# A two-helix minibinder against a metallo-beta-lactamase domain protein

A phenylalanine on a strand is the most distinctive residue of this site, lying among alanines, prolines and aspartates. The target is a metallo-beta-lactamase domain-containing protein from Gammaproteobacteria, and the binder is a 69-residue miniprotein. Every structure and binding outcome here is computed by a model rather than measured.

Target sequence: MPEIHMEGHAFSSRQVGDYQVTALFDGTMAVGFELLAGIDATAAEEIQKSHGVSAPATIDISGYLIRGRGRVMLVDAGTDGRNNAGGGLPDALRALGVAPEDIDTLLLTHGHPDHLGGLLREDGAPAYPHAALCLHPAEAAFWQDEARLMAANERTQRNILLARRTLDGYAPRLRFTDDADIAPGIRAVPLPGHTPGHTGFRIDSGGQRLLIWGDIVHYPFIQTAHPSVTVAFDHDPAQAEATRRTLLAQAAREHLLIAGMHTGRQGFAYVRKADDGYRLIPA

Starting binder sequence: DDDDDDDDDEEEEARAQERAYKIVIKWLRRLIRRNGGNPVVRRRLRRQLAELLRQFRRWQRRFRRRRRR

In silico complex, binder last:
């Protein structure tokens, strides 16, 4: 069954060999089309409306729960309601009967507030008190870089300080990703550009495959159709575009099931080549 | 001055990655000092630093092999 129904919620879920992977909808965030480079607002709006997006300049935010082989792992933690965006991920976990203490591993794609925002409680303690926090060393460095903090505007400084407090709070249980399995068949895949240490997580189990690709796209309908379109949030837009193009081509060629933190509340899709770009086909 | 010079791009990426490791190493050392009064946390942090240093050395070896190809 592609859905799980708990306490009046419908959750998109897929079995990948020994692992059950469930999309956790955190909510939405307003992202104006002026934050896109390489497309005008009229064209962006037309694409969004043609896919049934009633509030065209919004994006979805999701995390993912991985359960199997005695492990309970969470990929990203949502916003915690910061900036009036998202914040529903903890309720989704509760509806699935998963307590914060049940999470043994956090897999962090990158340190922007809509991904790490839910990792600390209001009192500053870890929201997931038993979890190891896994992230790429380049991502940790990006948020620990004093020169970036000193040069940043006020909003960016707040984001950097949030990431630093969060990483400090998990310091005793930090694990830096490399090319080894995190759990049998689960490994980190560096996908740099959006941030220097941006990371996807790949599951290969029982001959089945899934890539949770993080923030390869933010506007999935626009940026798969037009991979050259970048967002103002990209640290290195050229590298982010290159990573996107490479991954979209690979996913289409291999008929790879993908998941992503902004790919929609349906949670899972395939990539198909279309015209000069790609499109997502709901799985 | 050629924008297509792959050797210059690879060297820049390597220096950026090296800086990243050094930033994290420095950060972990500060955390170890800050937690000097907590032997359990300090020991865990020292283990994490050792693991990071091993990853850094493996990365250095892989980068040198790629350059020799």
């Amino acid at each position: 069954m592609p859905e799980i129904h708990m306490e009046g919620h419908a959750f998109s879920s897929r079995q990948v060999g020994d692992y059950q992977v469930t999309a956790l909808f955190d909510g939405t965030m307003a992202v104006g089309f002026e934050l896109l480079a390489g497309i005008d607002a009229t064209a962006a709006e037309e694409i969004q409306k043609s896919h049934g997006v009633s509030a065209p300049a919004t994006i979805d935010i999701s995390g993912y729960l991985i359960r199997g082989r005695g492990r309970v792992m969470l990929v990203d933690a949502g916003t915690d309601g910061r900036n009036n965006a998202g914040g529903g991920l903890p309720d989704a976990l509760r509806a699935l009967g998963v307590a914060p203490e049940d999470i043994d591993t956090l897999l962090l794609t990158h340190g922007h507030p809509d991904h790490l925002g839910g990792l600390l409680r209001e009192d500053g303690a870890p929201a997931y008190p038993h979890a190891a926090l896994c992230l790429h060393p380049a991502e940790a460095a990006f948020w620990q870089d004093e020169a970036r903090l000193m040069a940043a505007n006020e909003r960016t400084q707040r984001n950097i300080l949030l990431a630093r407090r969060t990483l400090d709070g998990y310091a005793p249980r930090l694990r830096f990703t490399d090319d080894a399995d995190i759990a049998p068949g689960i490994r980190a895949v560096p996908l740099p550009g959006h941030t220097p240490g941006h990371t996807g997580f790949r599951i290969d189990s029982g001959g089945q495959r899934l890539l949770i690709w993080g923030d390869i796209v933010h506007y999935p309908f626009i940026q798969t159709a037009h991979p050259s379109v970048t967002v103002a949030f990209d640290h290195d837009p050229a590298q982010a575009e290159a990573t996107r193009r490479t991954l979209l081509a690979q996913a289409a060629r291999e008929h790879l099931l993908i998941a992503g933190m902004h790919t929609g509340r349906q949670g899972f899709a395939y990539v198909r080549k279309a015209d000069d770009g790609y499109r997502l086909i709901p799985a | 001055d050629d924008d297509d010079d792959d050797d210059d791009d690879e060297e820049e990426e390597a220096r950026a990655q090296e800086r990243a490791y050094k930033i994290v190493i420095k950060w972990l050392r500060r955390l170890i000092r800050r937690n000097g009064g907590n032997p359990v946390v300090r020991r865990r942090l020292r283990r994490q630093l050792a693991e990071l240093l091993r990853q850094f050395r493996r990365w250095q070896r892989r980068f040198r092999r790629r350059r020799r190809r």

Binder helix 1 lies against the target's helical residues A138 to Q144 and L167, while helix 2 follows the stretch from A171 to D178. Both reach the phenylalanine, F176. Edits always name binder residues, and each design is compared with the best design so far.

## The binder's N-terminus and the surroundings of F176

D7E lengthens an acidic side chain that has no steady contact with the target. Introduced into the starting design, it produces no net change in predicted binding and is not kept. The glutamate also stays clear of the interface.

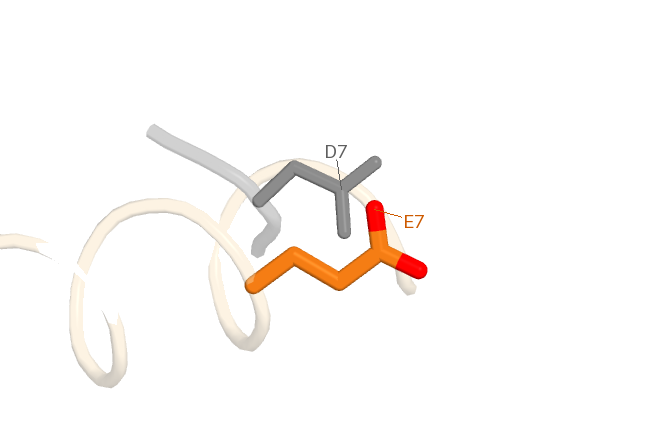
D7E, with no target residue near enough to draw; close-ups show old side chains in gray, new ones in orange and target residues in blue. The close-ups each come from a single predicted structure, whose polar contacts are dashed; only those that persist from model to model count as bonds in the text.

V24A + R58D alters a valine lying against the target's A140, A141 and F176, and an arginine salt-bridged to its D178. The pair is expected to weaken binding and is dropped. A24 only grazes the target's P137 and A141, and D58 finds no partner. Lost nonpolar contact and lost charge pairing could each contribute.

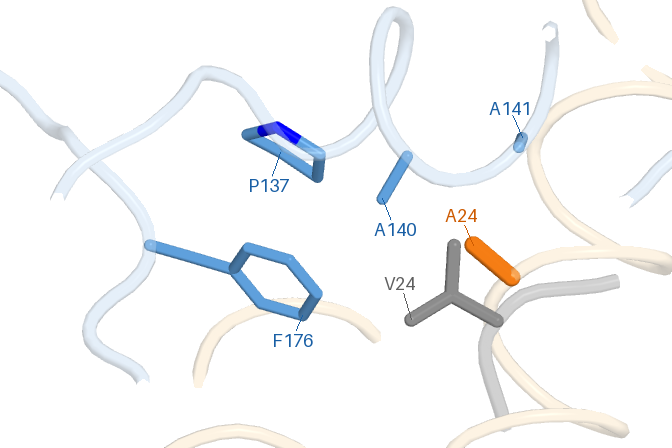
V24A with target residues P137, A140, A141 and F176.

R44Q + Q55L replaces an arginine that brushes the target's P172 and a glutamine that meets D178 and hydrogen-bonds to the F176 backbone. Modelled association improves, making this the best design so far. Q44 settles against P172, while L55 stays against D178 without the hydrogen bond. Closer packing may outweigh that bond, though neither edit can be credited alone.

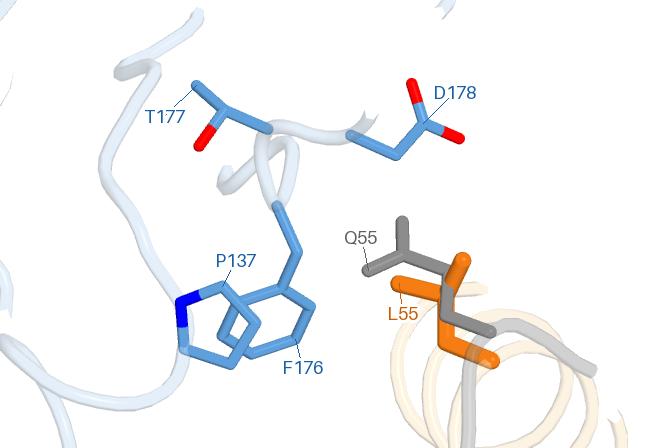
Q55L with target residues P137, F176, T177 and D178.

## Helix 1 beside Q144

I23N + R58Y changes an isoleucine resting on the target's A141, Q144 and D145, and the arginine, now paired with D179. The result is predicted to be a far weaker binder and is discarded. No reliable placement on the target emerges. Removing a hydrophobic contact and a salt bridge together is a plausible cause.

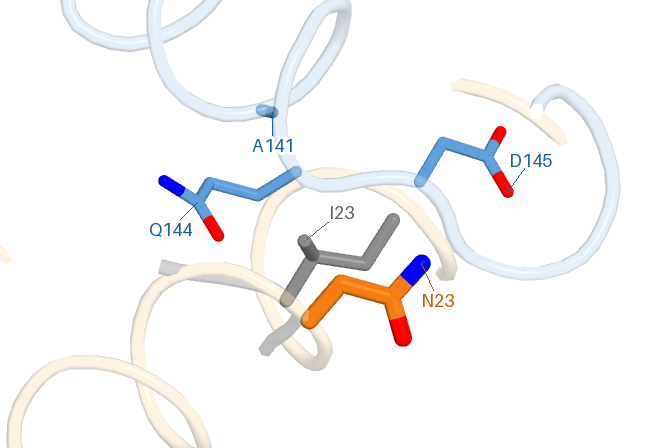
I23N with target residues A141, Q144 and D145.

W27T replaces a tryptophan that spans the target's Q144, L167, A171 and L174 and hydrogen-bonds to D168. This single edit produces a large loss in predicted binding, so W27 stays. The model cannot dock the variant with confidence. Threonine presumably cannot cover the indole's broad footprint or reach its hydrogen-bond partner.

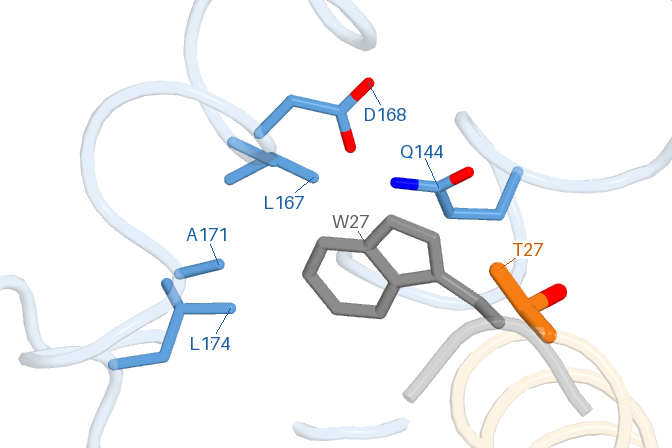
W27T with target residues Q144, L167, D168, A171 and L174.

## Helix 2 along A171, P172 and F176

L45I + F63E changes a leucine against the target's A171 and P172, and a phenylalanine with no lasting target contact. The pair is expected to strengthen binding and joins R44Q + Q55L in the best design so far. I45 keeps the same partners, and E63 has none. Binder A20 regains contact with A138, and binder Q48 loses its hydrogen bond to the L174 backbone. These contacts do not clearly explain the gain.

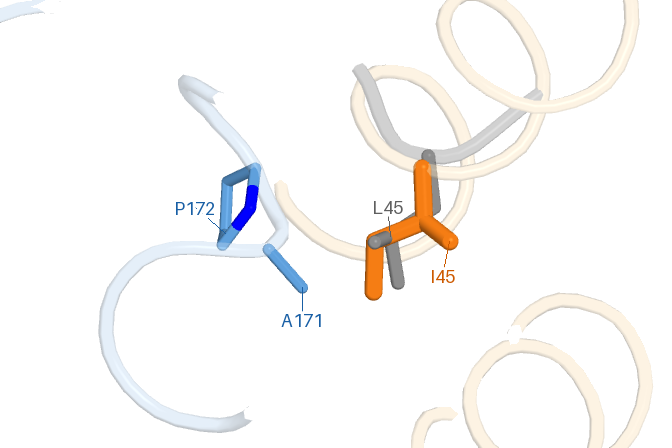
L45I with target residues A171 and P172.

I45D + L52F alters that isoleucine and a leucine that sits on the target's F176. Modelled association deteriorates sharply, and both edits are dropped. D45 hardly reaches P172 and leaves A171, while F52 touches P137 as well as F176. A carboxylate probably suits the nonpolar alanine and proline poorly, although the larger ring may also disturb the fit.

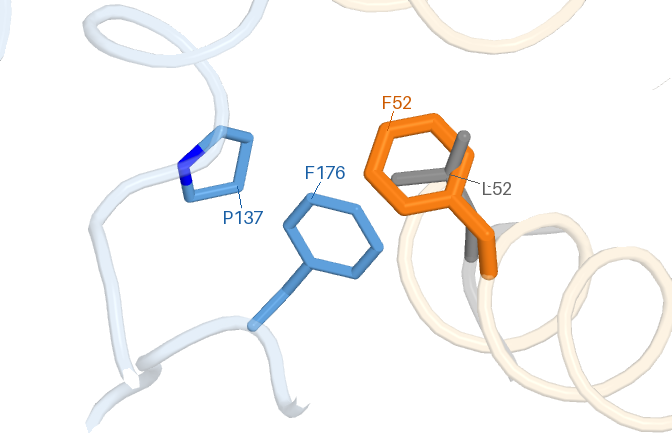
L52F with target residues P137 and F176.

V24F + I45W enlarges the valine over the target's A140, A141 and F176 and the isoleucine over A171 and P172. The binder ends up far weaker in the prediction and is set aside. Its position on the target becomes uncertain, perhaps because one or both rings hold the helices off the surface.

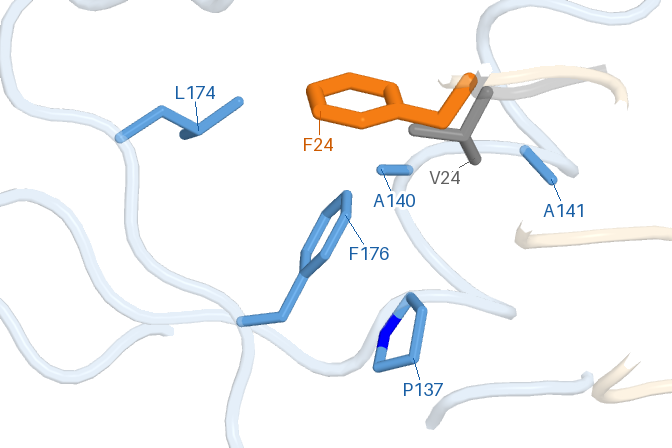
V24F with target residues P137, A140, A141, L174 and F176.

Q48F + L52M replaces a glutamine against the target's L174 and the leucine against F176. The pair produces a large loss in computed binding and is not kept. Both new residues retain those partners, but in helix 1, A20, Y21 and L28 lose the target's A138, P137 and F176, respectively. Changes in helix 2 may therefore unseat its neighbour.

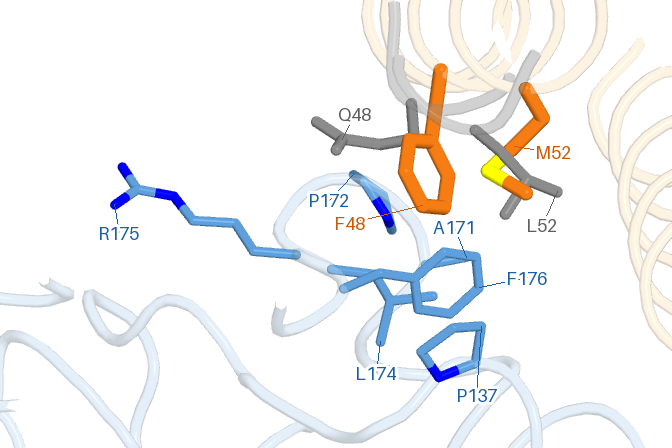
Q48F + L52M with target residues P137, A171, P172, L174, R175 and F176.

Q44L + I45T changes both binder residues that lie on the target's P172, with I45 also covering A171. The edits are expected to weaken binding and are dropped. L44 still meets P172, but T45 only skims the two residues. The smaller, more polar threonine is the likelier cause, though it is not tested alone.

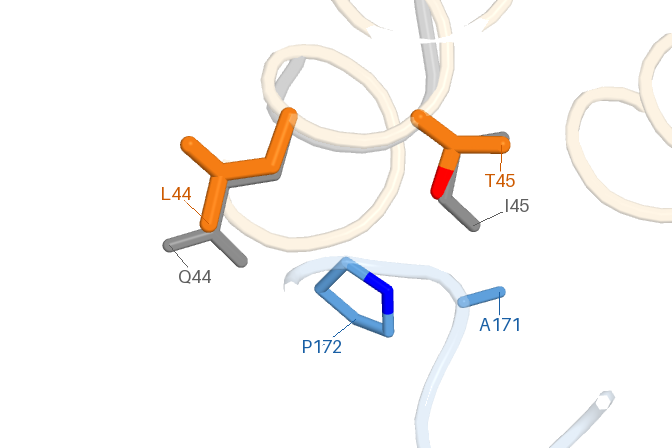
Q44L + I45T with target residues A171 and P172.

## The nonpolar core and its margins

V24T + R58L alters the valine on the target's A140, A141 and F176 and the arginine paired with D178. Modelled association deteriorates, and neither edit is retained. T24 keeps F176 and hydrogen-bonds to the backbone of P137 and A141, while L58 loses touch with the target. The new bonds apparently do not repay the lost packing, the lost salt bridge, or both.

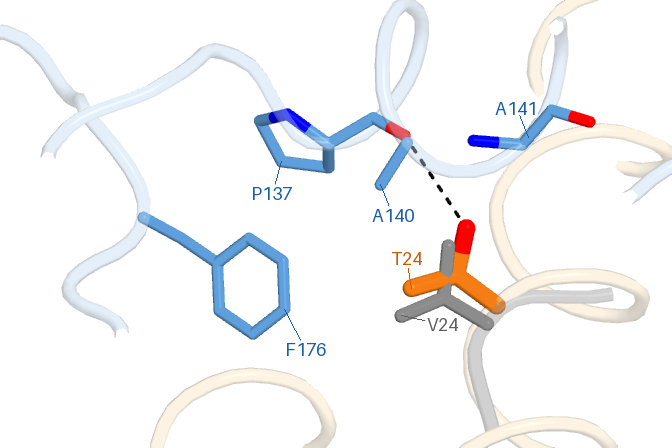
V24T with target residues P137, A140, A141 and F176.

L28E + L31F replaces leucines that contact the target's F176 and D168, respectively. This design is predicted to bind far more weakly and is discarded. No dependable bound arrangement is found. A charge beside the F176 ring could be costly, as could added bulk at position 31.

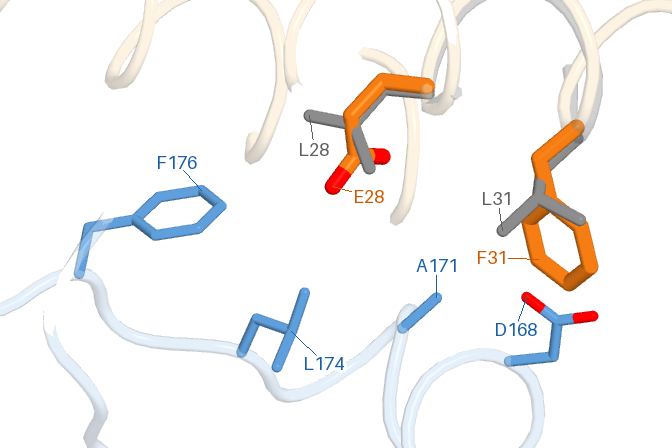
L28E + L31F, laid onto the earlier design's pose, with target residues D168, A171, L174 and F176.

E10A + A50R changes one residue in each helix, neither in steady contact with the target. The pair leaves predicted binding about where it was and is not carried forward. Both replacements remain outside the interface, which probably explains why the shift in charge matters little.

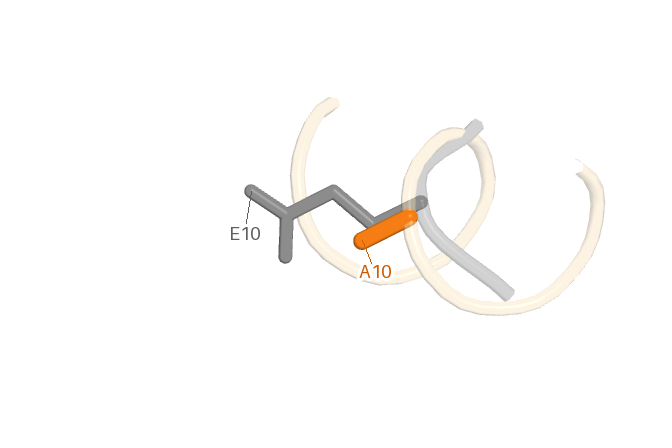
E10A, with no target residue near enough to draw.

L55Y replaces the leucine beside the target's D178. It is expected to weaken binding, so L55 stays. The tyrosine touches and hydrogen-bonds to D178, but binder A20, Y21 and I45 lose the target's A138, P137 and P172, respectively. The ring seems to gain its local bond by shifting the binder at the expense of packing elsewhere.

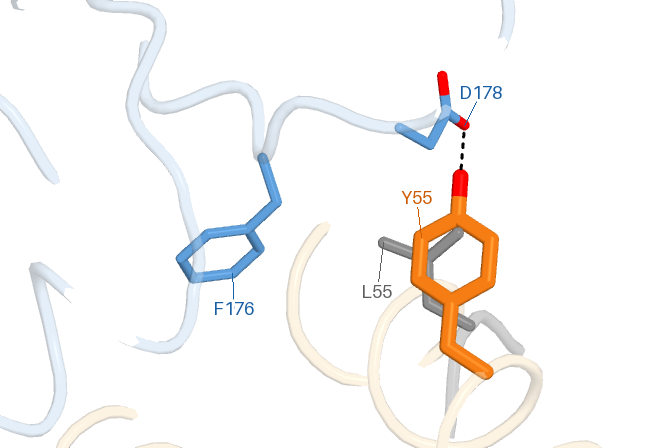
L55Y with target residues F176 and D178.

V24T + R30F changes the valine over the target's A140, A141 and F176, along with an arginine close to the like-charged R164. Computed association worsens, and the pair is dropped. T24 forms the same backbone bonds as before, and F30 makes no stable contact. Removing the repulsion is not enough here, and two losses sharing V24T suggest, without proving, that position 24 prefers a nonpolar side chain.

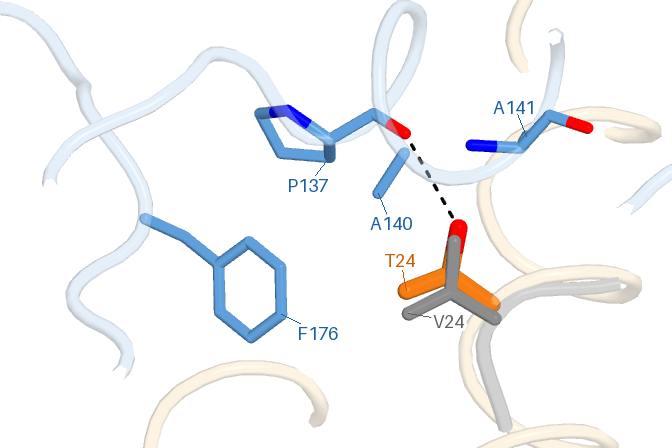
V24T with target residues P137, A140, A141 and F176.

L31F, now alone, enlarges the leucine against the target's D168. The binder ends up weaker in the model, and L31 is retained. F31 touches both D168 and A171, so lost contact does not explain the result. The decline is smaller than with L28E + L31F, implying that L28E adds a penalty in that pair.

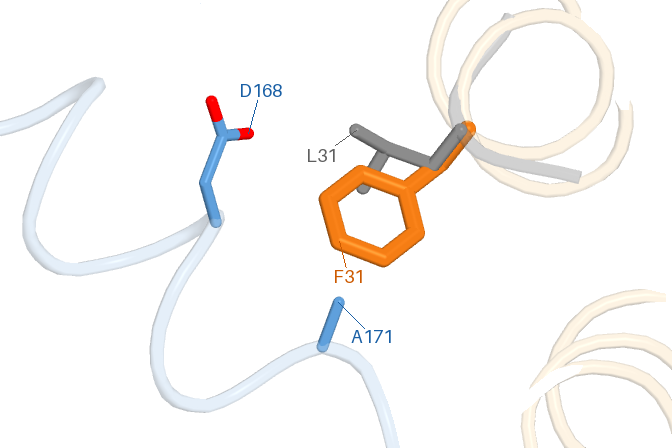
L31F with target residues D168 and A171.

Q17M replaces a glutamine that only grazes the target's H136 and A138. Introduced into the best design so far, it produces a gain in predicted binding and is kept. M17 lies against H136, P137 and A138. Its flexible, nonpolar chain probably extends the covered surface without crowding it.

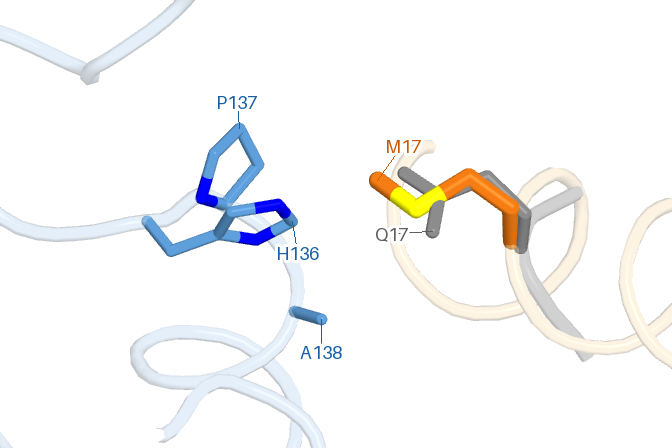
Q17M with target residues H136, P137 and A138.

## The assembled interface

The best design overall carries Q17M + R44Q + L45I + Q55L + F63E. It is predicted to bind far better than the starting design, and its interface is modelled with confidence.

Final binder sequence: DDDDDDDDDEEEEARAMERAYKIVIKWLRRLIRRNGGNPVVRRQIRRQLAELLRLFRRWQRRERRRRRR

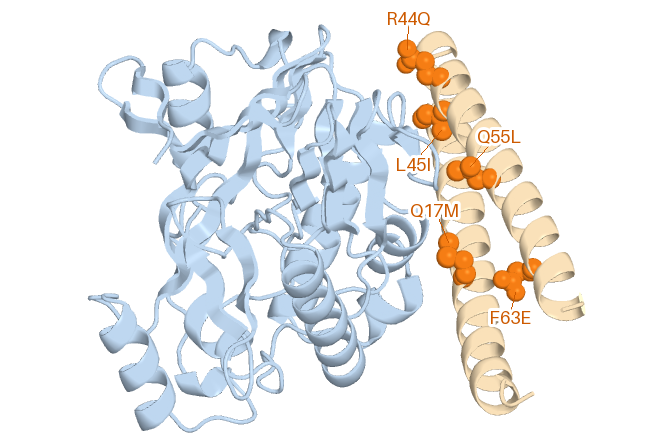
The whole final complex, with the target in pale blue, the binder in pale orange and side chains that differ from the start as orange spheres.

## What this target wants from a binder

The predictions favor a large aromatic at binder position 27, where tryptophan covers the target's Q144, L167 and L174 and hydrogen-bonds to D168. Around it they favor aliphatic side chains of moderate size: V24, L28, L52 and L55 around the target's F176, I23 over A141, L31 beside D168, and I45 on A171 and P172. Methionine at 17 extends this cover to H136, P137 and A138.

Polar residues serve at the margins. Binder Q44 and Q48 meet the target's P172, and R58 and R62 form salt bridges in the acidic loop containing D178 and D179. Every design lacking R58 is predicted to be weaker, although each carries a second edit. Only positions 17, 27, 31 and 55 have single-edit evidence at the interface, so the other preferences are less certain.

The predictions argue against shrinking W27, placing polar or charged groups at 23, 24, 28 or 45, and putting aromatic rings at 31 or 55, and perhaps at 24, 45, 48 or 52. An added hydrogen bond does not by itself improve modelled binding, and the edits tried at 7, 10 and 50, away from the target, make little difference.